Interviewer: The target has a methionine in a loop between two strands, beside the lysine that carries biotin in this protein family. It is the biotin carboxyl carrier protein of acetyl-CoA carboxylase from an Actinomycetes bacterium.

The target sequence is: MAEERKDGDSAALDGGHPIKAPLVGTFYRSSQPGAPPFVNEGDTVDAGQTVGIVEAMKLMNQVQADQAGKVSKILAEDGDWVEFEQTLMLLEPAG

The starting 83-residue minibinder is: SMIEEFVEAFYDRARATGDVNELIDIFLDLLDDMAKMSDDELKEALREFKKYDPNSDRFLLTFMKLHGFSEELYDRVENIVNQ

A model of the two together, with the target as the first chain:
Amino acid sequence: MAEERKDGDSAALDGGHPIKAPLVGTFYRSSQPGAPPFVNEGDTVDAGQTVGIVEAMKLMNQVQADQAGKVSKILAEDGDWVEFEQTLMLLEPAG
Amino acid sequence: SMIEEFVEAFYDRARATGDVNELIDIFLDLLDDMAKMSDDELKEALREFKKYDPNSDRFLLTFMKLHGFSEELYDRVENIVNQ
């Protein structure tokens, strides 16, 4: 049964503040293989806190949260090739 | 060689930056310099970059495409990579 959705269709897009890849490369969730991830879903982060790495031509670039918040969803997986401004994870307001 | 020194200098400069926006500018400068290379020099540079990271070809082609950089350089690099 198909049901028309109004107002609700954009609700998922209102779900948070995107943290985006600052450069094309390989996304890593931790500082090195075997290390725990910088952040997990549900974690609270501060502005300036490292939440991942994008490696470009063996040059490691820290991805930092640009504002404080709670990690609501991590969209990029460890080892993924990511593009410039691709959303890596979403933050929601810290409670 | 001159190309080996060029690549080494790029990495020395790139590693010294603490800011991704500066790194992007350094990559743009790199591409400007590569555009001035002969085809033989460009082949050597691509070989040298691959010694640092085997994904260098993919990165450089993607970076050029995303930033709308020199169509001519893109084609030259793509041609070399596919030989």

How does the binder meet that methionine?

Designer: The structures and binding outcomes here are all computed, and none has been measured. Binder F27, F49, D53, S56, F59 and L60 surround the methionine, target M57. The binder's first two helices cover target L59, while its fourth runs across target L23, V24, W81 and F84. Each candidate is compared with the reference, meaning the best design so far.

Interviewer: With L to A at position 66, does the binder hold the target less or more avidly?

Designer: More avidly, by prediction. Both side chains lie against target F84 from the fourth helix. Alanine keeps that contact with just a methyl group, so leucine may be bulkier than the spot comfortably allows. This candidate becomes the reference.

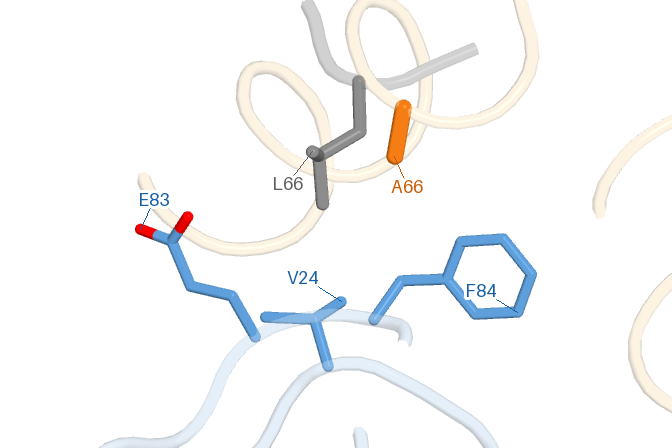
L to A at binder position 66 near target V24, E83 and F84, with the old side chain gray, the new one orange and target residues blue. These views use one predicted model apiece and draw its polar contacts as dashes; some don't hold up in repeat predictions, and the text doesn't count them.

Interviewer: Is D to K at position 32 a gain-of-binding change?

Designer: No, predicted binding is neutral. Neither residue makes a lasting contact with the target from this part of the second helix, which probably explains why reversing the charge matters so little. D32 stays.

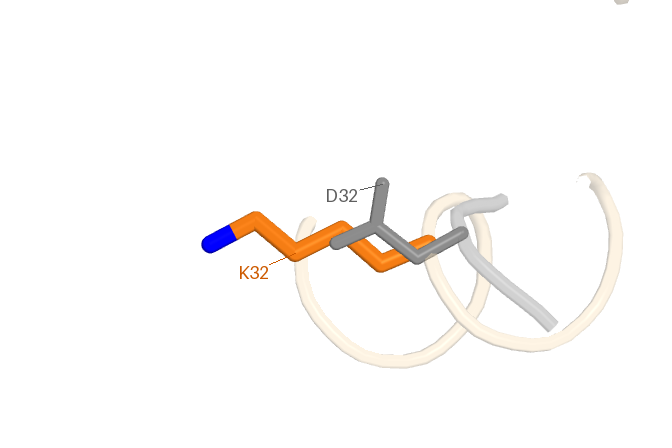
D to K at binder position 32, with no target residue close enough to draw.

Interviewer: Does A to I at position 66 weaken binding?

Designer: Yes, the prediction says it does. Isoleucine still meets target F84, while binder Y11 loses a contact with target M57. Both leucine and isoleucine fare worse than alanine, suggesting that this position has little room and suits a small residue. We keep A66.

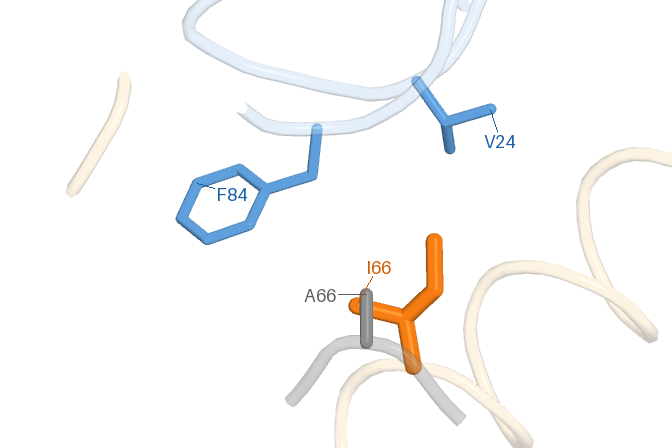
A to I at binder position 66, beside target V24 and F84.

Interviewer: Is N to D at position 55 a downgrade from the reference?

Designer: No, it is predicted to be a lateral move. Asparagine, early in the fourth helix, only grazes target W81, and aspartate has no consistent partner. Binder T62 gains contact with target W81, and binder F63 with target V24, without evident benefit. N55 remains.

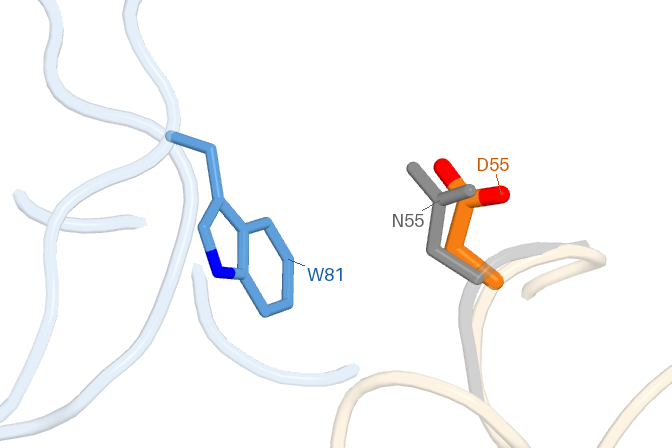
N to D at binder position 55, near target W81.

Interviewer: Are D to Q at position 53 and F to M at position 59 tolerated together without loss of affinity?

Designer: No, predicted affinity falls sharply. In the reference, binder D53 reaches from a loop to hydrogen-bond with the backbone of target M57 and K58. Binder F59 sets its ring against target L23, V24, A56 and M57.

The candidate has no reliable modelled placement, so its contacts are unknown. Longer glutamine might miss the backbone, and flexible methionine might fill the ring's space poorly, but the pair cannot tell us which is responsible. Both changes are dropped.

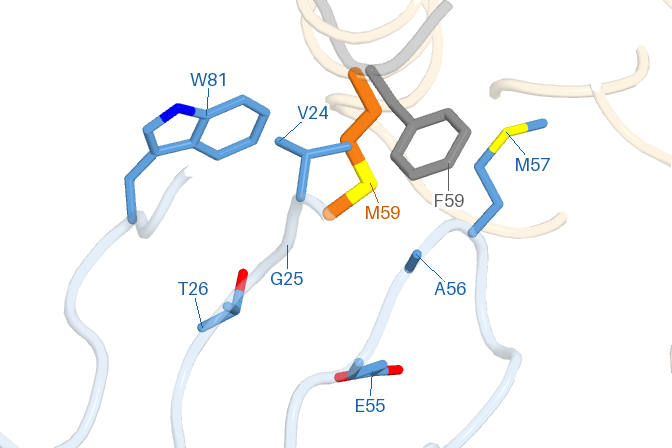
F to M at binder position 59, among target V24, G25, T26, E55, A56, M57 and W81.

Interviewer: If I to V at position 24 is the only difference from the reference, does binding remain the same?

Designer: No, it is expected to decrease. Isoleucine, in the second helix, brushes target P22 and L23, while valine brushes only the latter. The missing carbon may help cover this hydrophobic edge or support the binder's own core, though such faint contacts explain little. I24 stays.

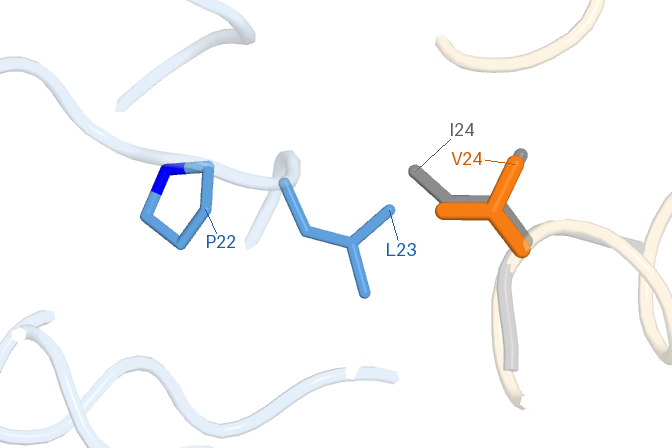
I to V at binder position 24, next to target P22 and L23.

Interviewer: With Y to I at position 52 and N to D at position 79, is binding less or more avid?

Designer: More avid, as modelled. In the third helix, tyrosine hardly reaches target K58, whereas isoleucine rests against it, plausibly along the lysine's hydrocarbon stem. Position 79, in the fifth helix, stays clear of the target either way. Binder Y11 loses its contact with target M57 here too, so that contact seems dispensable. Neither change can be credited alone, and both enter the reference.

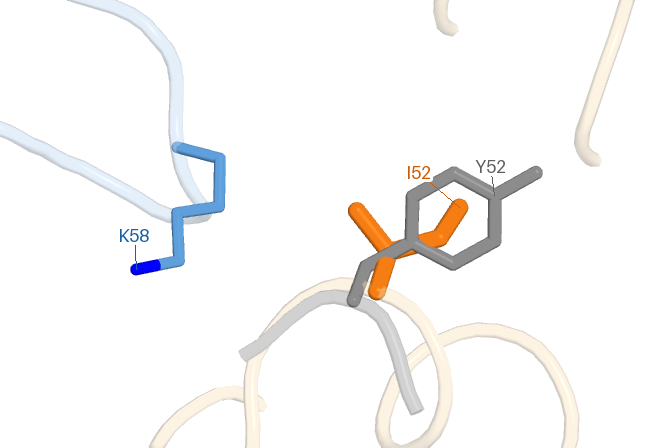
Y to I at binder position 52, beside target K58.

Interviewer: Does L to R at binder position 23 count as a gain of binding?

Designer: No, the computed result is about even. The leucine, in the second helix, touches the target's own L23 and L59. Arginine keeps the second contact, gives up the first, and hydrogen-bonds to target N61 and the backbone of target M60. Those bonds may only repay the lost hydrophobic contact and the cost of shedding water. The leucine is retained.

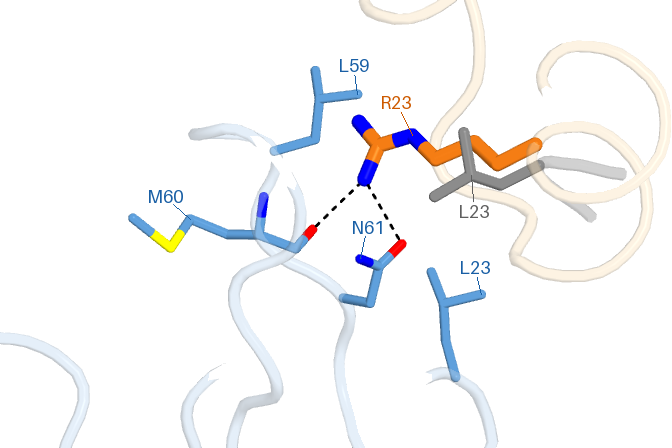
L to R at binder position 23, with target L23, L59, M60 and N61.

Interviewer: Does R to F at position 58 weaken binding?

Designer: Yes, modelled binding is weaker. Both residues lean on target W81 from the fourth helix, but with phenylalanine, neighbouring binder F59 loses contact with target L23. A flexible, positive arginine can sit favorably against a tryptophan ring, and a rigid replacement may shift the helix's fit. We keep R58.

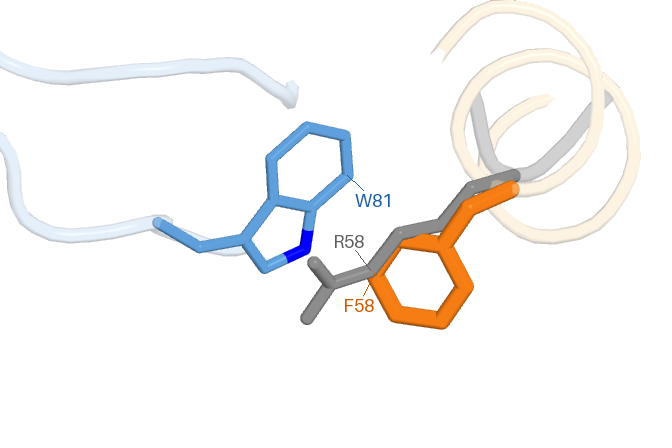
R to F at binder position 58, against target W81.

Interviewer: Should T to E at position 62 be considered a downgrade?

Designer: No, it is a predicted upgrade. Threonine, in the fourth helix, contacts target V24 and E83. Glutamate keeps V24 and trades E83 for target W81, which it both touches and hydrogen-bonds. Its length probably lets the stem cover hydrophobic surface while the tip accepts a bond from the tryptophan's ring NH. E62 joins the reference.

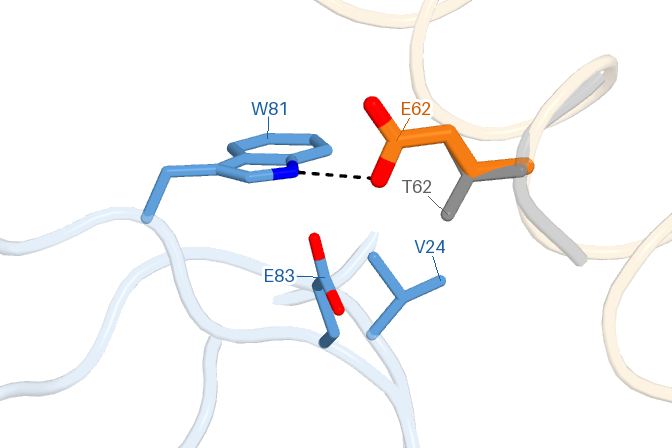
T to E at binder position 62, with target V24, W81 and E83.

Interviewer: Is F to Y at position 49 tolerated without loss of affinity?

Designer: Yes, with predicted affinity essentially unchanged. Either ring sits against target M57 from the third helix. Aromatic rings pair well with methionine, and the added hydroxyl finds no target partner, so the ring seems to do the work. F49 stays.

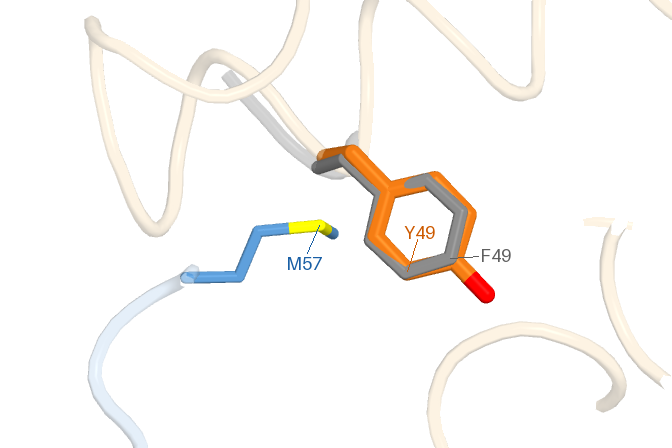
F to Y at binder position 49, beside target M57.

Interviewer: If only A to Y at position 14 separates a candidate from the reference, is binding the same?

Designer: No, it drops steeply in the prediction. Alanine, in the first helix, lies against target L59. Tyrosine does too, and adds a hydrogen bond to target N61. However, binder F27 loses target L59, binder D53 loses both its contact and its backbone bond with target K58, and binder E62 comes close to the similarly negative target E83. The large ring appears to push the interface out of position. A14 remains.

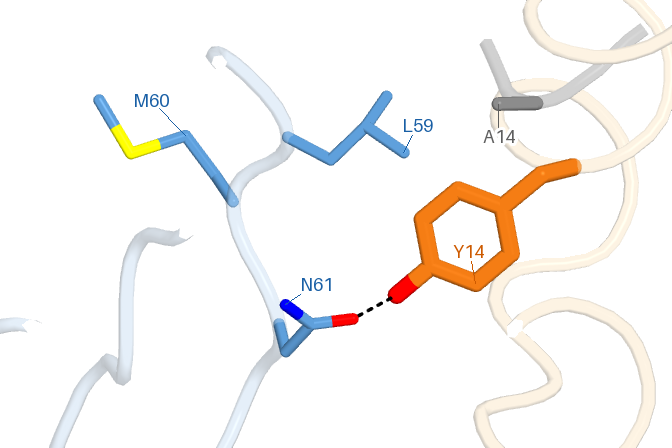
A to Y at binder position 14, near target L59, M60 and N61.

Interviewer: Does D to N at position 75 make binding less or more avid?

Designer: It is computed to be about equally avid. This fifth-helix position engages no target residue consistently, charged or uncharged, so there is presumably little to gain or lose. D75 is kept.

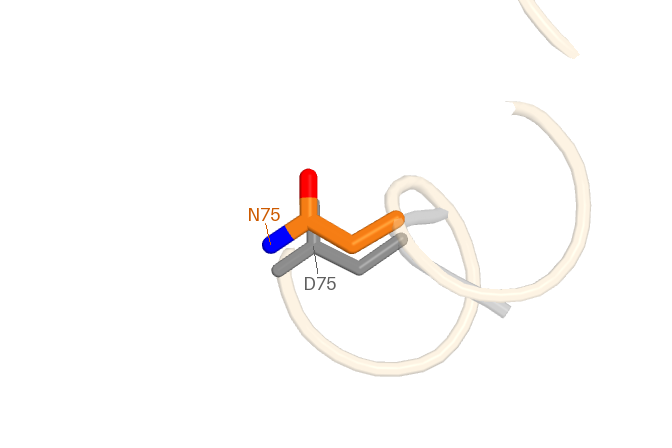
D to N at binder position 75, with no target residue near enough to show.

Interviewer: Is I to Q at position 52 a gain-of-binding change?

Designer: No, expected binding is neutral. Isoleucine's contact with target K58 fades to a light touch with glutamine, at no clear cost. That cautions against attributing the earlier paired improvement to this contact. The reference keeps I52.

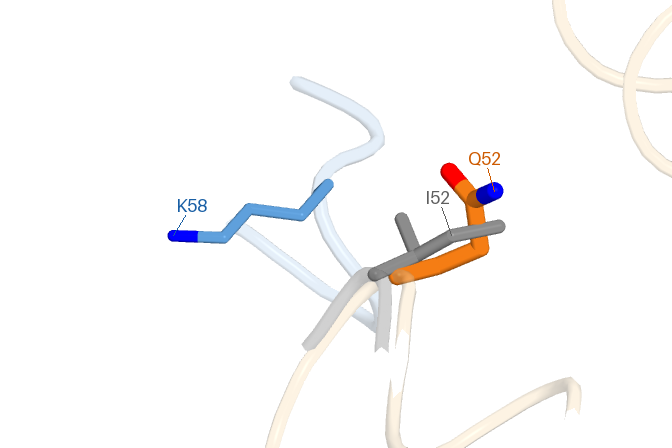
I to Q at binder position 52, next to target K58.

Interviewer: Does L to F at position 60 weaken binding?

Designer: No, it looks unaffected in the model. Both hydrophobic residues meet target M57 from the fourth helix. With phenylalanine, binder D53 loses its bond to the backbone of target K58, but also its unfavorable closeness to negative target E55. Those effects may cancel. L60 stays.

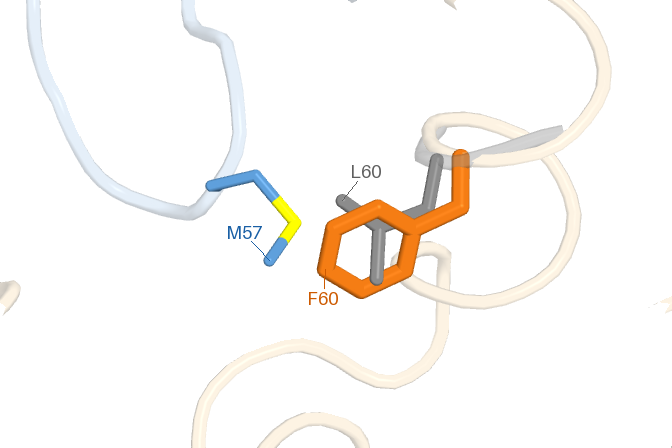
L to F at binder position 60, against target M57.

Interviewer: Is E to L at position 62, together with H to F at position 67, a downgrade?

Designer: Yes, a large predicted downgrade. Leucine keeps target V24 but loses glutamate's contact and hydrogen bond with target W81. Position 67, also in the fourth helix, meets target F84 with either ring, and binder Y11 regains contact with target M57. Losing W81 is a plausible cause, given the earlier gain with glutamate, but the phenylalanine could also contribute. Neither change is kept.

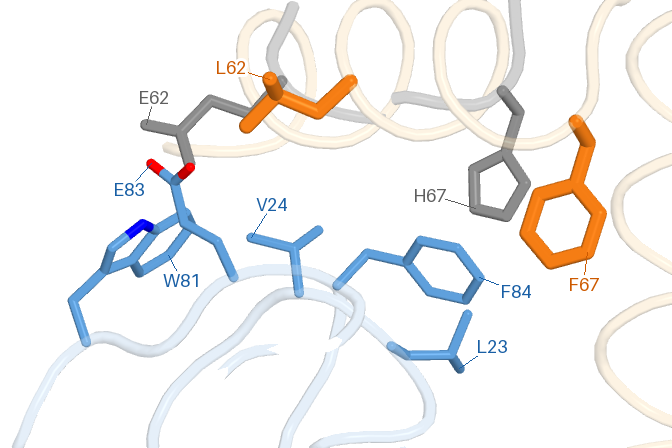
E to L at binder position 62 and H to F at position 67, with target L23, V24, W81, E83 and F84.

Interviewer: Which design comes out best overall?

Designer: The one combining Y to I at position 52, T to E at 62, L to A at 66 and N to D at 79. It is predicted to bind far better than the start, with a confidently modelled interface.

Its sequence is: SMIEEFVEAFYDRARATGDVNELIDIFLDLLDDMAKMSDDELKEALREFKKIDPNSDRFLLEFMKAHGFSEELYDRVEDIVNQ

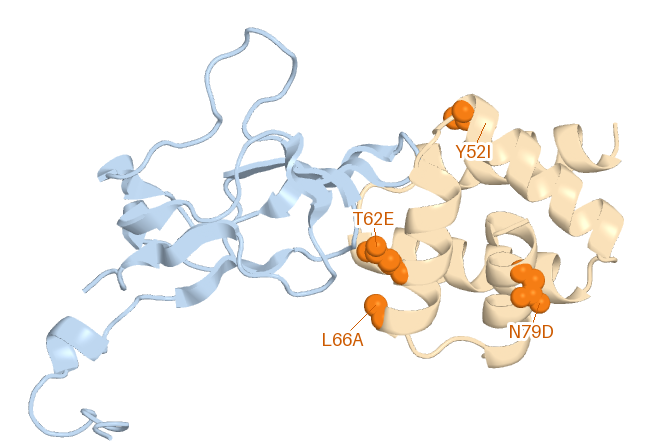
The final complex, with the target pale blue, the binder pale orange and side chains that differ from the start as orange spheres.

Interviewer: What does this target want from a binder?

Designer: The predictions favor a hydrophobic pocket around target M57, formed by binder F27, F49, F59 and L60, with some freedom at 49 and 60. They favor keeping binder D53 against that loop's backbone and F59 reaching target L23 and V24, although those two are only changed together. Target L59 suits nonpolar cover from binder F10, Y11 and a small A14, and isoleucine beats valine at binder position 24.

Along the fourth helix, the preference is for arginine at 58 and glutamate at 62 against target W81, and alanine at 66 against target F84. The things to avoid are bulk at 14 or 66, phenylalanine at 58, and leucine at 62 paired with phenylalanine at 67. Charge changes at 32 and 75 offer little, and an extra hydrogen bond seems worthwhile only when the surrounding fit survives.